Target, a muconolactone isomerase domain-containing protein from Sphingomonadales: MLYLVKLYADQQALGGGDKRIEIGAGDAAQARLWKAEGRLMGLWRRADCGGAVFVIDAESHEALASDLQALPLFPYLRNIKVTPLLAHPAFPECSKS

Starting design, an 81-residue minibinder: GLEDLRKLQKIFEKGGAYMDSLIFAKAANPDKSVEELVRADLEQTEAVIAHMEAEGDEEYEHDIRVLKKNRDAYREYLAQQ

Here is the predicted structure of the unmutated complex.
């Protein structure tokens, strides 16, 4: 099932320096796996640069929760909103990977 | 590489901005240089600022301020290359 995920990162808690670079590299490695598996349908950054929005294929809310917890950034994620999606019957091709 | 990311990070921190998307993009694309990624993102950033300013919607004011900080940091980094 497709899920819309919206989130922010707590920039103050995350801090700076090499820790931030290491977290970003680990997050990228995880997202590359999702992309290679055909599960990452889209990835956008928020225009305020405070977070991200993505569409991901997961087997359940529980599986998606595990996917998010695997991100090194997870302890600093805030305002996580998950919305399950159905293809719209008018243009079902717009909902496919 | 890593040295270029650290240079850019210092410029961003000095301007009160964060470059997490670029760190992510470099790690996801190891064969692309930091300079190449910055030039591409600067082009998009400038286009989005111009679009938002042309609409004139007050709801974009915060987004425009953040995007302009990123734009200025990218320009400063590229000027050093």
């Amino acid at each position: 099932m497709l899920y819309l995920v919206k989130l922010y990162a707590d920039q103050q808690a995350l801090g700076g320096g090499d820790k931030r670079i290491e977290i970003g590299a680990g997050d990228a490695a995880q997202a590359r796996l999702w992309k290679a598996e055909g599960r990452l349908m889209g990835l956008w950054r928020r225009a305020d640069c405070g977070g991200a929005v993505f569409v991901i294929d997961a087997e359940s809310h529980e599986a998606l929760a595990s996917d998010l917890q695997a991100l090194p950034l997870f302890p600093y994620l805030r305002n996580i909103k998950v919305t399950p999606l159905l293809a719209h019957p008018a243009f079902p091709e717009c909902s496919k990977s | 590489g890593l040295e270029d990311l650290r240079k850019l990070q210092k410029i961003f921190e000095k301007g009160g901005a964060y470059m997490d998307s670029l760190i992510f993009a470099k790690a996801a694309n190891p064969d692309k240089s930091v300079e190449e990624l910055v030039r591409a993102d600067l082009e998009q950033t400038e286009a989005v600022i111009a679009h938002m300013e042309a609409e004139g919607d007050e709801e974009y004011e915060h987004d425009i301020r953040v995007l302009k900080k990123n734009r200025d940091a990218y320009r400063e980094y590229l000027a050093q290359q």

The site centers on a target helix, where Ile21, Gly24, Ala25, Ala28 and Ala31 form a largely nonpolar face bordered by Arg20, Asp27 and Arg32. Nearby are a strand carrying Leu43 and Arg45 and a loop spanning Ala47 to Cys49. The binder lays its second helix against the nonpolar face, while its first helix reaches target Gly17, Asp18 and Ile21 and its fourth meets the loop.

All structures and binding outcomes here are computed predictions, with nothing measured. Each variant builds on the best design so far, called the working design, and every replacement is in the binder.

## Variant 1: Gly15→Asn and Ala27→Phe

Gly15, in the first helix, has no lasting contact with the target, while Ala27, in the second, rests on target Ala25. The variant's predicted interaction gains strength over the starting design.

Phe27 reaches target Ile21 as well as Ala25, whereas Asn15 still makes no steady contact. Extra nonpolar burial is a plausible reason, though the pairing leaves the credit unsettled. Both replacements enter the working design.

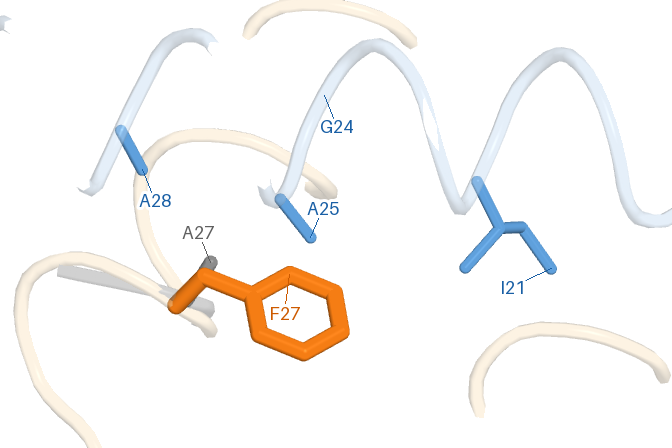
Ala27→Phe near target Ile21 and Ala25, with the old side chain gray, the new one orange and target residues blue. Each close-up shows one of several predicted models, with close polar atoms joined by dashes; the description keeps to bonds found in a majority of the models.

## Variant 2: Ser21→Tyr and Phe24→Met

In the second helix, Ser21 grazes target Arg45, and Phe24 nestles among target Asp27, Ala28, Ala31 and Leu43. With both replacements, the binder is expected to bind about as tightly, so neither is kept.

Tyr21 hydrogen-bonds to target Arg45 and lies against it and Cys49, but Met24 loses target Ala31 and Leu43. A gain at one position may offset a loss at the other.

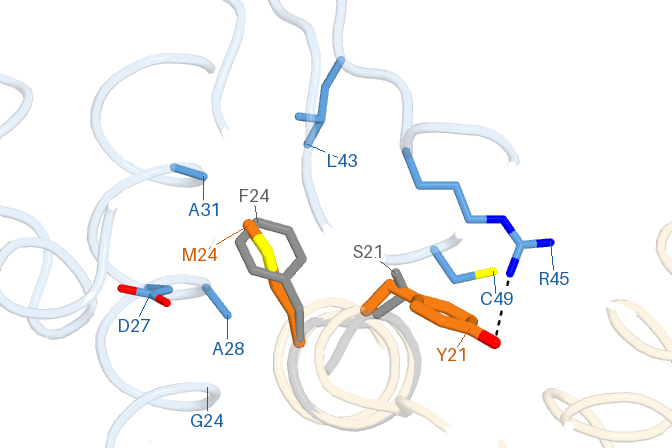
Ser21→Tyr and Phe24→Met with target Asp27, Ala28, Ala31, Leu43, Arg45 and Cys49.

## Variant 3: Tyr18→Gly and Ala28→Leu

Tyr18, in a loop, leans on target Gln11. Binder Ala28, in the second helix, only brushes the target's Ala28 and Arg32. For this variant, predicted affinity declines.

Gly18 gives up its contact, while Leu28 presses against both target neighbors and makes a backbone hydrogen bond to Arg32. A floppier loop or an ill-fitting leucine could be responsible.

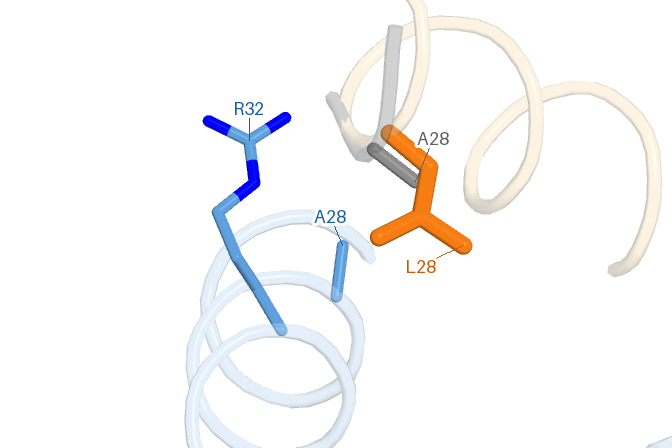
Ala28→Leu beside target Ala28 and Arg32.

## Variant 4: Ala28→Leu

Here binder Ala28, with its light touch on target Ala28 and Arg32, is replaced alone. Binding is predicted to be reduced.

Leu28 again contacts both, but binder Ile23 loses its hold on target Arg20. The leucine is unfavorable even with Tyr18 intact, perhaps because its bulk shifts how the helix sits.

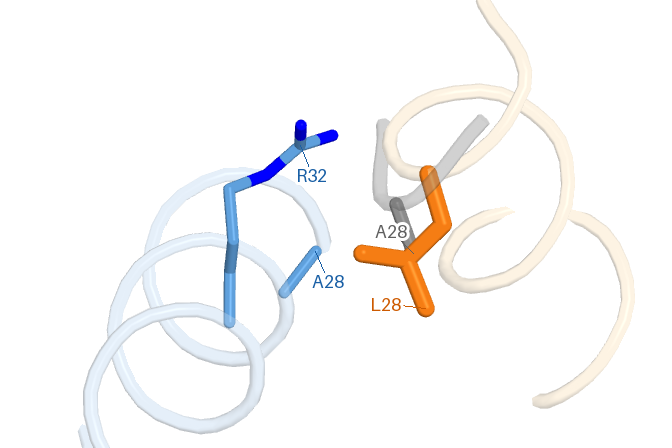
Ala28→Leu facing target Ala28 and Arg32.

## Variant 5: Phe27→Ala and Met52→Leu

Phe27 covers target Ile21 and Ala25, and Met52, in the third helix, skims target Ala47. After these replacements, the modeled interface is plausibly less stable.

Ala27 retains only target Ala25, and Leu52 has no steady partner. Either loss of nonpolar contact could matter, as could a change in the binder's internal packing.

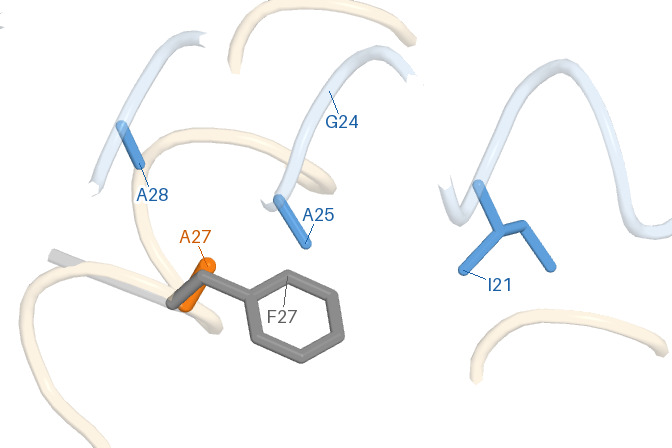
Phe27→Ala over target Ile21 and Ala25.

## Variant 6: Tyr18→Gln and Phe24→Ala

Tyr18 touches target Gln11, and Phe24 fills the space between target Asp27, Ala28, Ala31 and Leu43. The predicted interaction loses a great deal of strength against the working design.

Gln18 still meets target Gln11, but Ala24 hardly reaches target Gly24 and Ala28. The missing phenylalanine ring is the likelier cause, since a methyl group cannot fill that space, although it is not replaced alone.

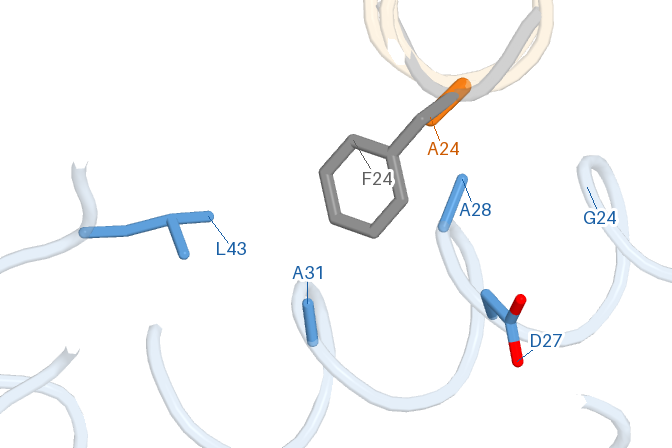
Phe24→Ala among target Gly24, Asp27, Ala28, Ala31 and Leu43.

## Variant 7: Asp63→Glu

Asp63, in the fourth helix, sits against target Asp48, another negative side chain. With Asp63→Glu, the binder is expected to bind more tightly.

Glu63 contacts target Ala47 as well as Asp48. Its extra methylene probably adds packing and may let the like charges spread apart. It joins the working design.

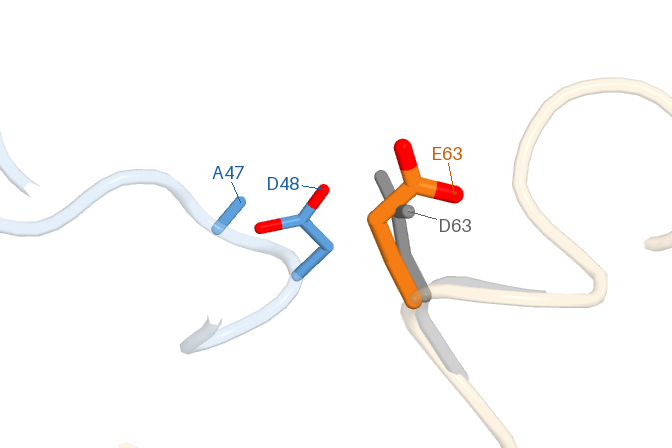
Asp63→Glu next to target Ala47 and Asp48.

## Variant 8: Leu5→Phe and Phe27→Tyr

Leu5, in the first helix, shares target Ile21 with Phe27, which also covers target Ala25. For this variant, computed affinity declines.

Phe5 stays on target Ile21, but binder Tyr27 and Gln9 both lose it. The larger ring at position 5 or the added hydroxyl at 27 may disturb the fit around this hydrophobic residue.

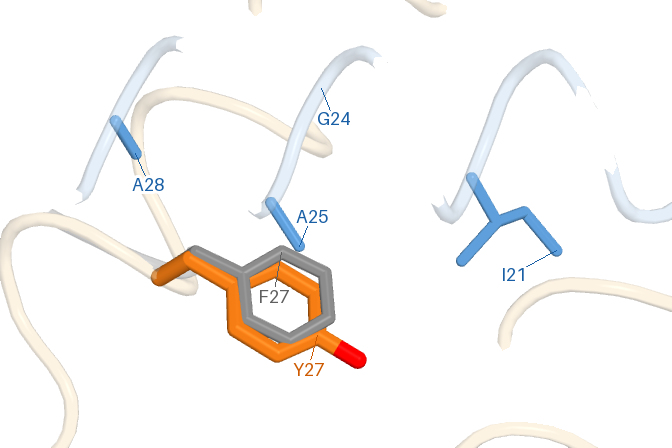
Phe27→Tyr near target Ile21 and Ala25.

## Variant 9: Glu13→Gln and Ala28→Ser

Glu13, in the first helix, grazes target Gly16 and Gly17, as binder Ala28 does target Ala28 and Arg32. With both replaced, binding is predicted to be reduced.

Gln13 and Ser28 remain marginal contacts. Binder Gln9 picks up target Gly16, while binder Pro30 parts from target Arg32. These small shifts offer no clear explanation.

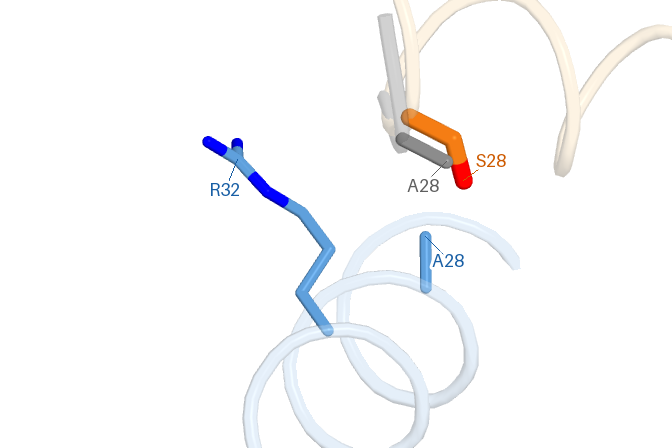
Ala28→Ser beside target Ala28 and Arg32.

## Variant 10: Asp20→Tyr

Asp20, in the loop before the second helix, hydrogen-bonds to target Gln11 and forms a salt bridge with target Arg20. After Asp20→Tyr, the modeled interface is plausibly far more stable.

Tyr20 settles against target Gly24, Asp27 and Leu73 and hydrogen-bonds to Asp27. Binder Tyr18 also gains target Gln12, and binder Met19 makes a backbone hydrogen bond with target Arg20. Burying a ring while satisfying its hydroxyl appears to outweigh the lost polar pairs, which compete with water. Tyr20 is carried forward.

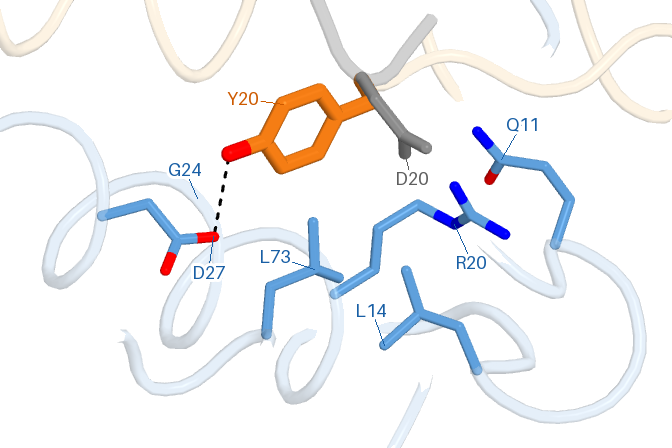
Asp20→Tyr among target Gln11, Arg20, Gly24, Asp27 and Leu73.

## Variant 11: Glu13→Met

Glu13 lies just within reach of target Gly16 and Gly17. With methionine there, the binder is expected to bind less tightly.

Met13 rests on target Gly16, and binder Gln9 adds target Gly16 and Arg20, so lost contacts do not explain the result. This edge position may prefer a charged, well-hydrated side chain.

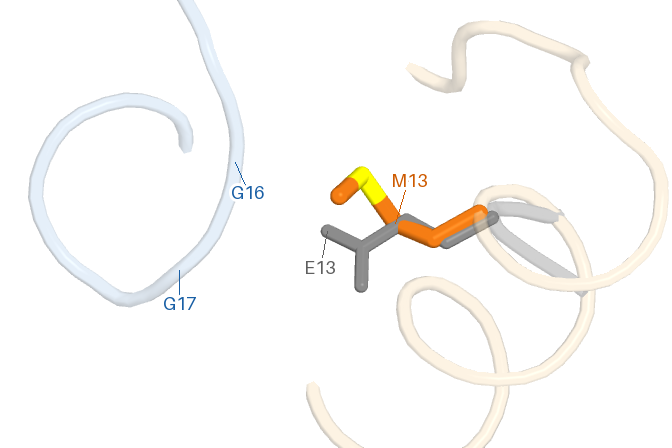
Glu13→Met by target Gly16 and Gly17.

## Variant 12: Ala28→Glu and Met52→Leu

Binder Ala28 lightly touches target Ala28 and Arg32, and Met52 brushes target Ala47. Predicted affinity declines for this pair.

Glu28 forms a salt bridge with target Arg32, while Leu52 loses contact. An exposed charge pair may earn too little to pay for a larger residue at 28, or the cost may lie with Leu52.

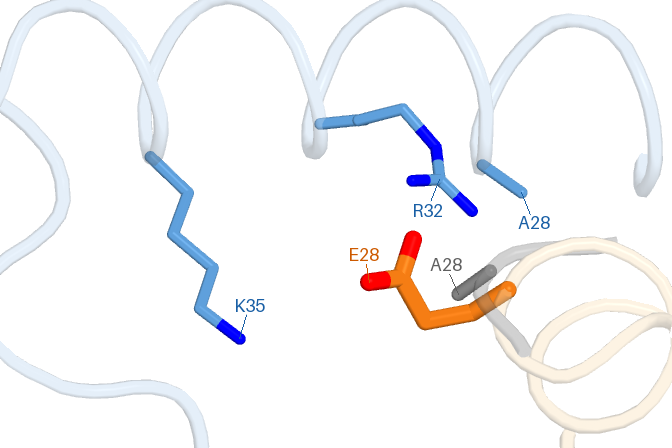
Ala28→Glu with target Ala28, Arg32 and Lys35.

## Variant 13: Tyr20→Asn and Ser21→Ala

Tyr20 engages target Gly24, Asp27 and Leu73, while Ser21 skims target Arg45. With these replacements applied, modeled binding is reduced.

Asn20 hydrogen-bonds to target Gln11 and Arg20, and Ala21 leans on target Arg45, but the contacts that binder Tyr18 and Met19 gained alongside Tyr20 disappear. A small polar residue probably cannot stand in for the ring.

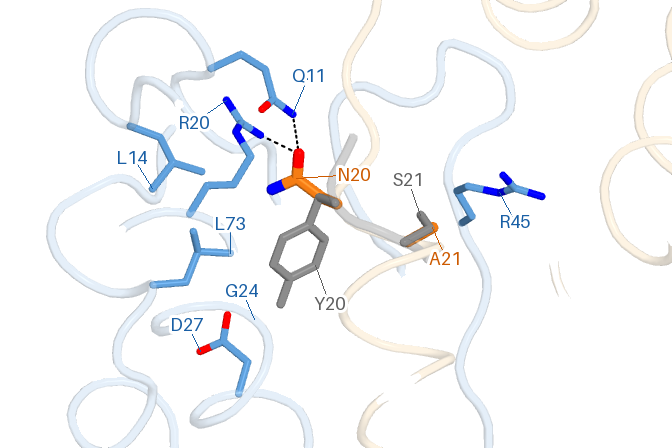
Tyr20→Asn and Ser21→Ala with target Gln11, Arg20, Asp27, Arg45 and Leu73.

## Variant 14: Tyr20→Trp and Val66→His

Tyr20 holds its hydrogen bond to target Asp27, and Val66, in the fourth helix, rests on target Cys49. The interface after both replacements is predicted to be less stable.

Trp20 contacts target Gly51 and Leu73, abandoning Gly24 and Asp27, and binder Tyr18 loses target Arg20. His66 keeps target Cys49, which makes position 20 the likelier cause.

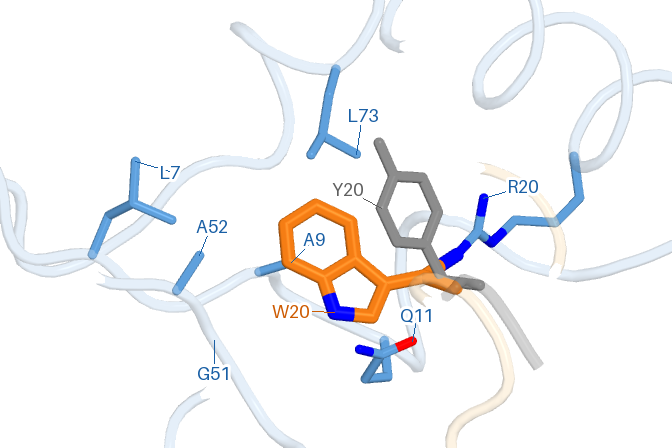
Tyr20→Trp near target Arg20, Gly51 and Leu73.

## Variant 15: Asn70→Phe

Asn70, in the fourth helix, only just reaches target Cys49. The predicted interaction roughly keeps the strength of the working design, which stays unchanged.

Phe70 makes fuller contact with that cysteine, but more nonpolar surface here seems to earn little.

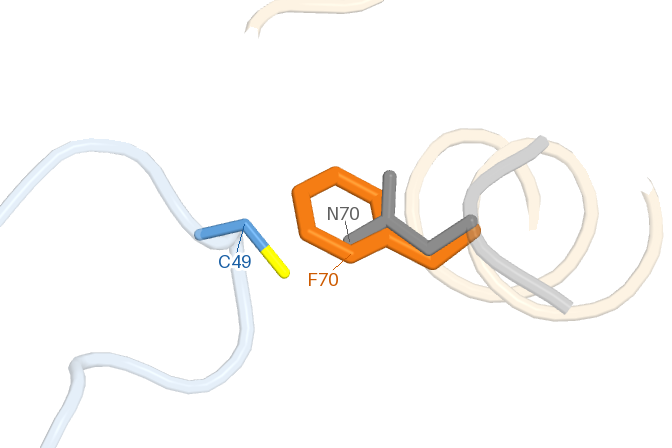
Asn70→Phe beside target Cys49.

## Variant 16: Phe27→Ala

Phe27, spanning target Ile21 and Ala25, now returns to alanine with Met52 left in place. The binder is expected to bind about as tightly, and the working design keeps Phe27.

Ala27 loses target Ile21, while binder Ala28 settles onto target Arg32. The ring may be dispensable once Tyr20 and Glu63 are present, or the accompanying replacements may have driven variants 1 and 5.

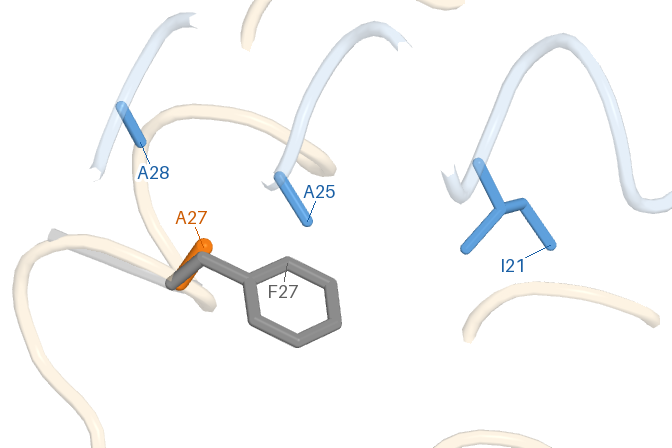
Phe27→Ala against target Ile21, Ala25 and Ala28.

## Variant 17: Phe27→Asn

The same ring over target Ile21 and Ala25 gives way to a polar amide. For this variant, predicted affinity declines.

Asn27 touches only target Ala25, just as alanine does. The difference may therefore be polarity, since an amide sheds water against this nonpolar patch without gaining a hydrogen bond to it.

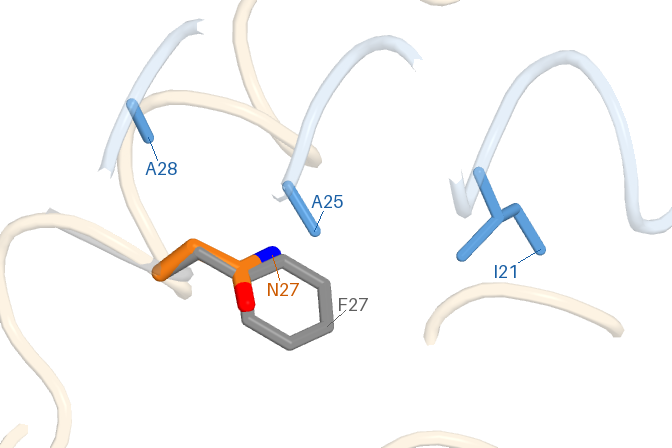
Phe27→Asn against target Ile21, Ala25 and Ala28.

## Variant 18: Tyr20→Trp

Tyr20, seated on target Gly24, Asp27 and Leu73, is now replaced with Val66 intact. Binding is predicted to be reduced.

Trp20 lies against target Ala9, Gly51 and Leu73, with no hydrogen bond to Asp27. Aromatic bulk alone seems insufficient, and tyrosine's shape and hydroxyl probably suit this spot better.

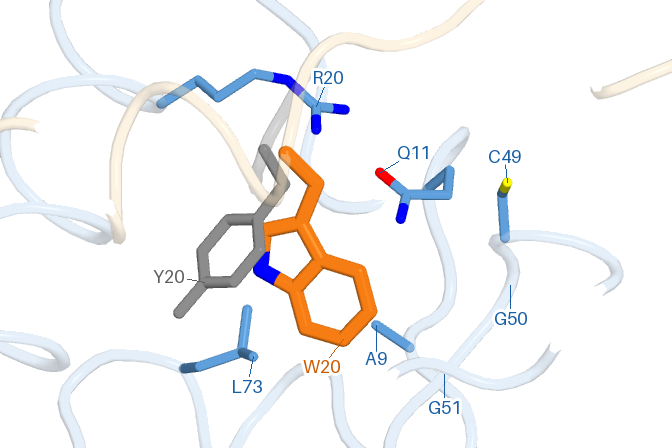
Tyr20→Trp among target Ala9, Gly51 and Leu73.

## Variant 19: Val66→Asn

Val66 makes a nonpolar contact with target Cys49. After Val66→Asn, the modeled interface is plausibly about as stable as before, so valine stays.

Asn66 keeps that contact and hydrogen-bonds to the backbone of target Asp48, while binder Leu67 also reaches target Cys49. The gains may merely repay the cost of taking the amide out of water.

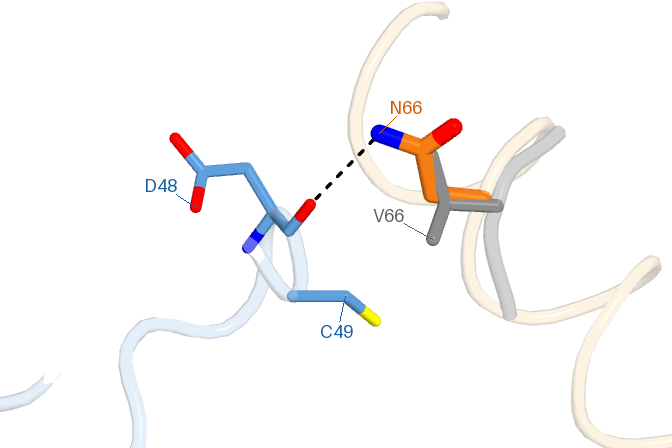
Val66→Asn next to target Asp48 and Cys49.

## What this target wants

The best design overall carries Gly15→Asn, Asp20→Tyr, Ala27→Phe and Asp63→Glu. It is predicted to bind far more strongly than the starting design, with a confidently modeled interface.

Final design: GLEDLRKLQKIFEKNGAYMYSLIFAKFANPDKSVEELVRADLEQTEAVIAHMEAEGDEEYEHEIRVLKKNRDAYREYLAQQ

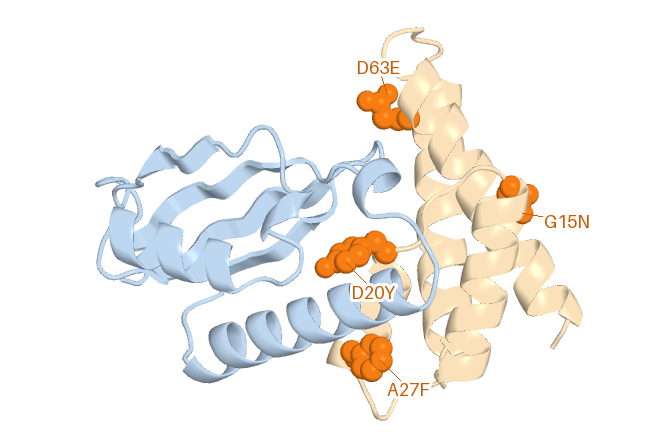
The final complex, with the target pale blue, the binder pale orange and side chains that differ from the start as orange spheres.

Above all, the predictions favor tyrosine at binder position 20, lying against target Gly24 and Leu73 and hydrogen-bonding to Asp27. Designs with aspartate, asparagine or tryptophan there all fare worse. Binder position 24 appears to need a large hydrophobic residue, such as phenylalanine reaching toward target Ala31 and Leu43. Position 27 is best kept nonpolar, though alanine suffices in the final design, and position 63 prefers glutamate to aspartate beside target Ala47 and Asp48.

Supporting contacts persist from the start, though their importance is untested: binder Leu2 and Ile23 cover target Ile21, and binder Arg6 and Asp41 form salt bridges with target Asp18 and Arg45, respectively.

The predictions discourage replacing the binder's small Ala28 or charged Glu13, with leucine and methionine, respectively, unfavorable on their own. Added contacts around target Cys49 bring no clear gain. The favored binder fits well-shaped rings against the target helix and avoids extra bulk at the rim.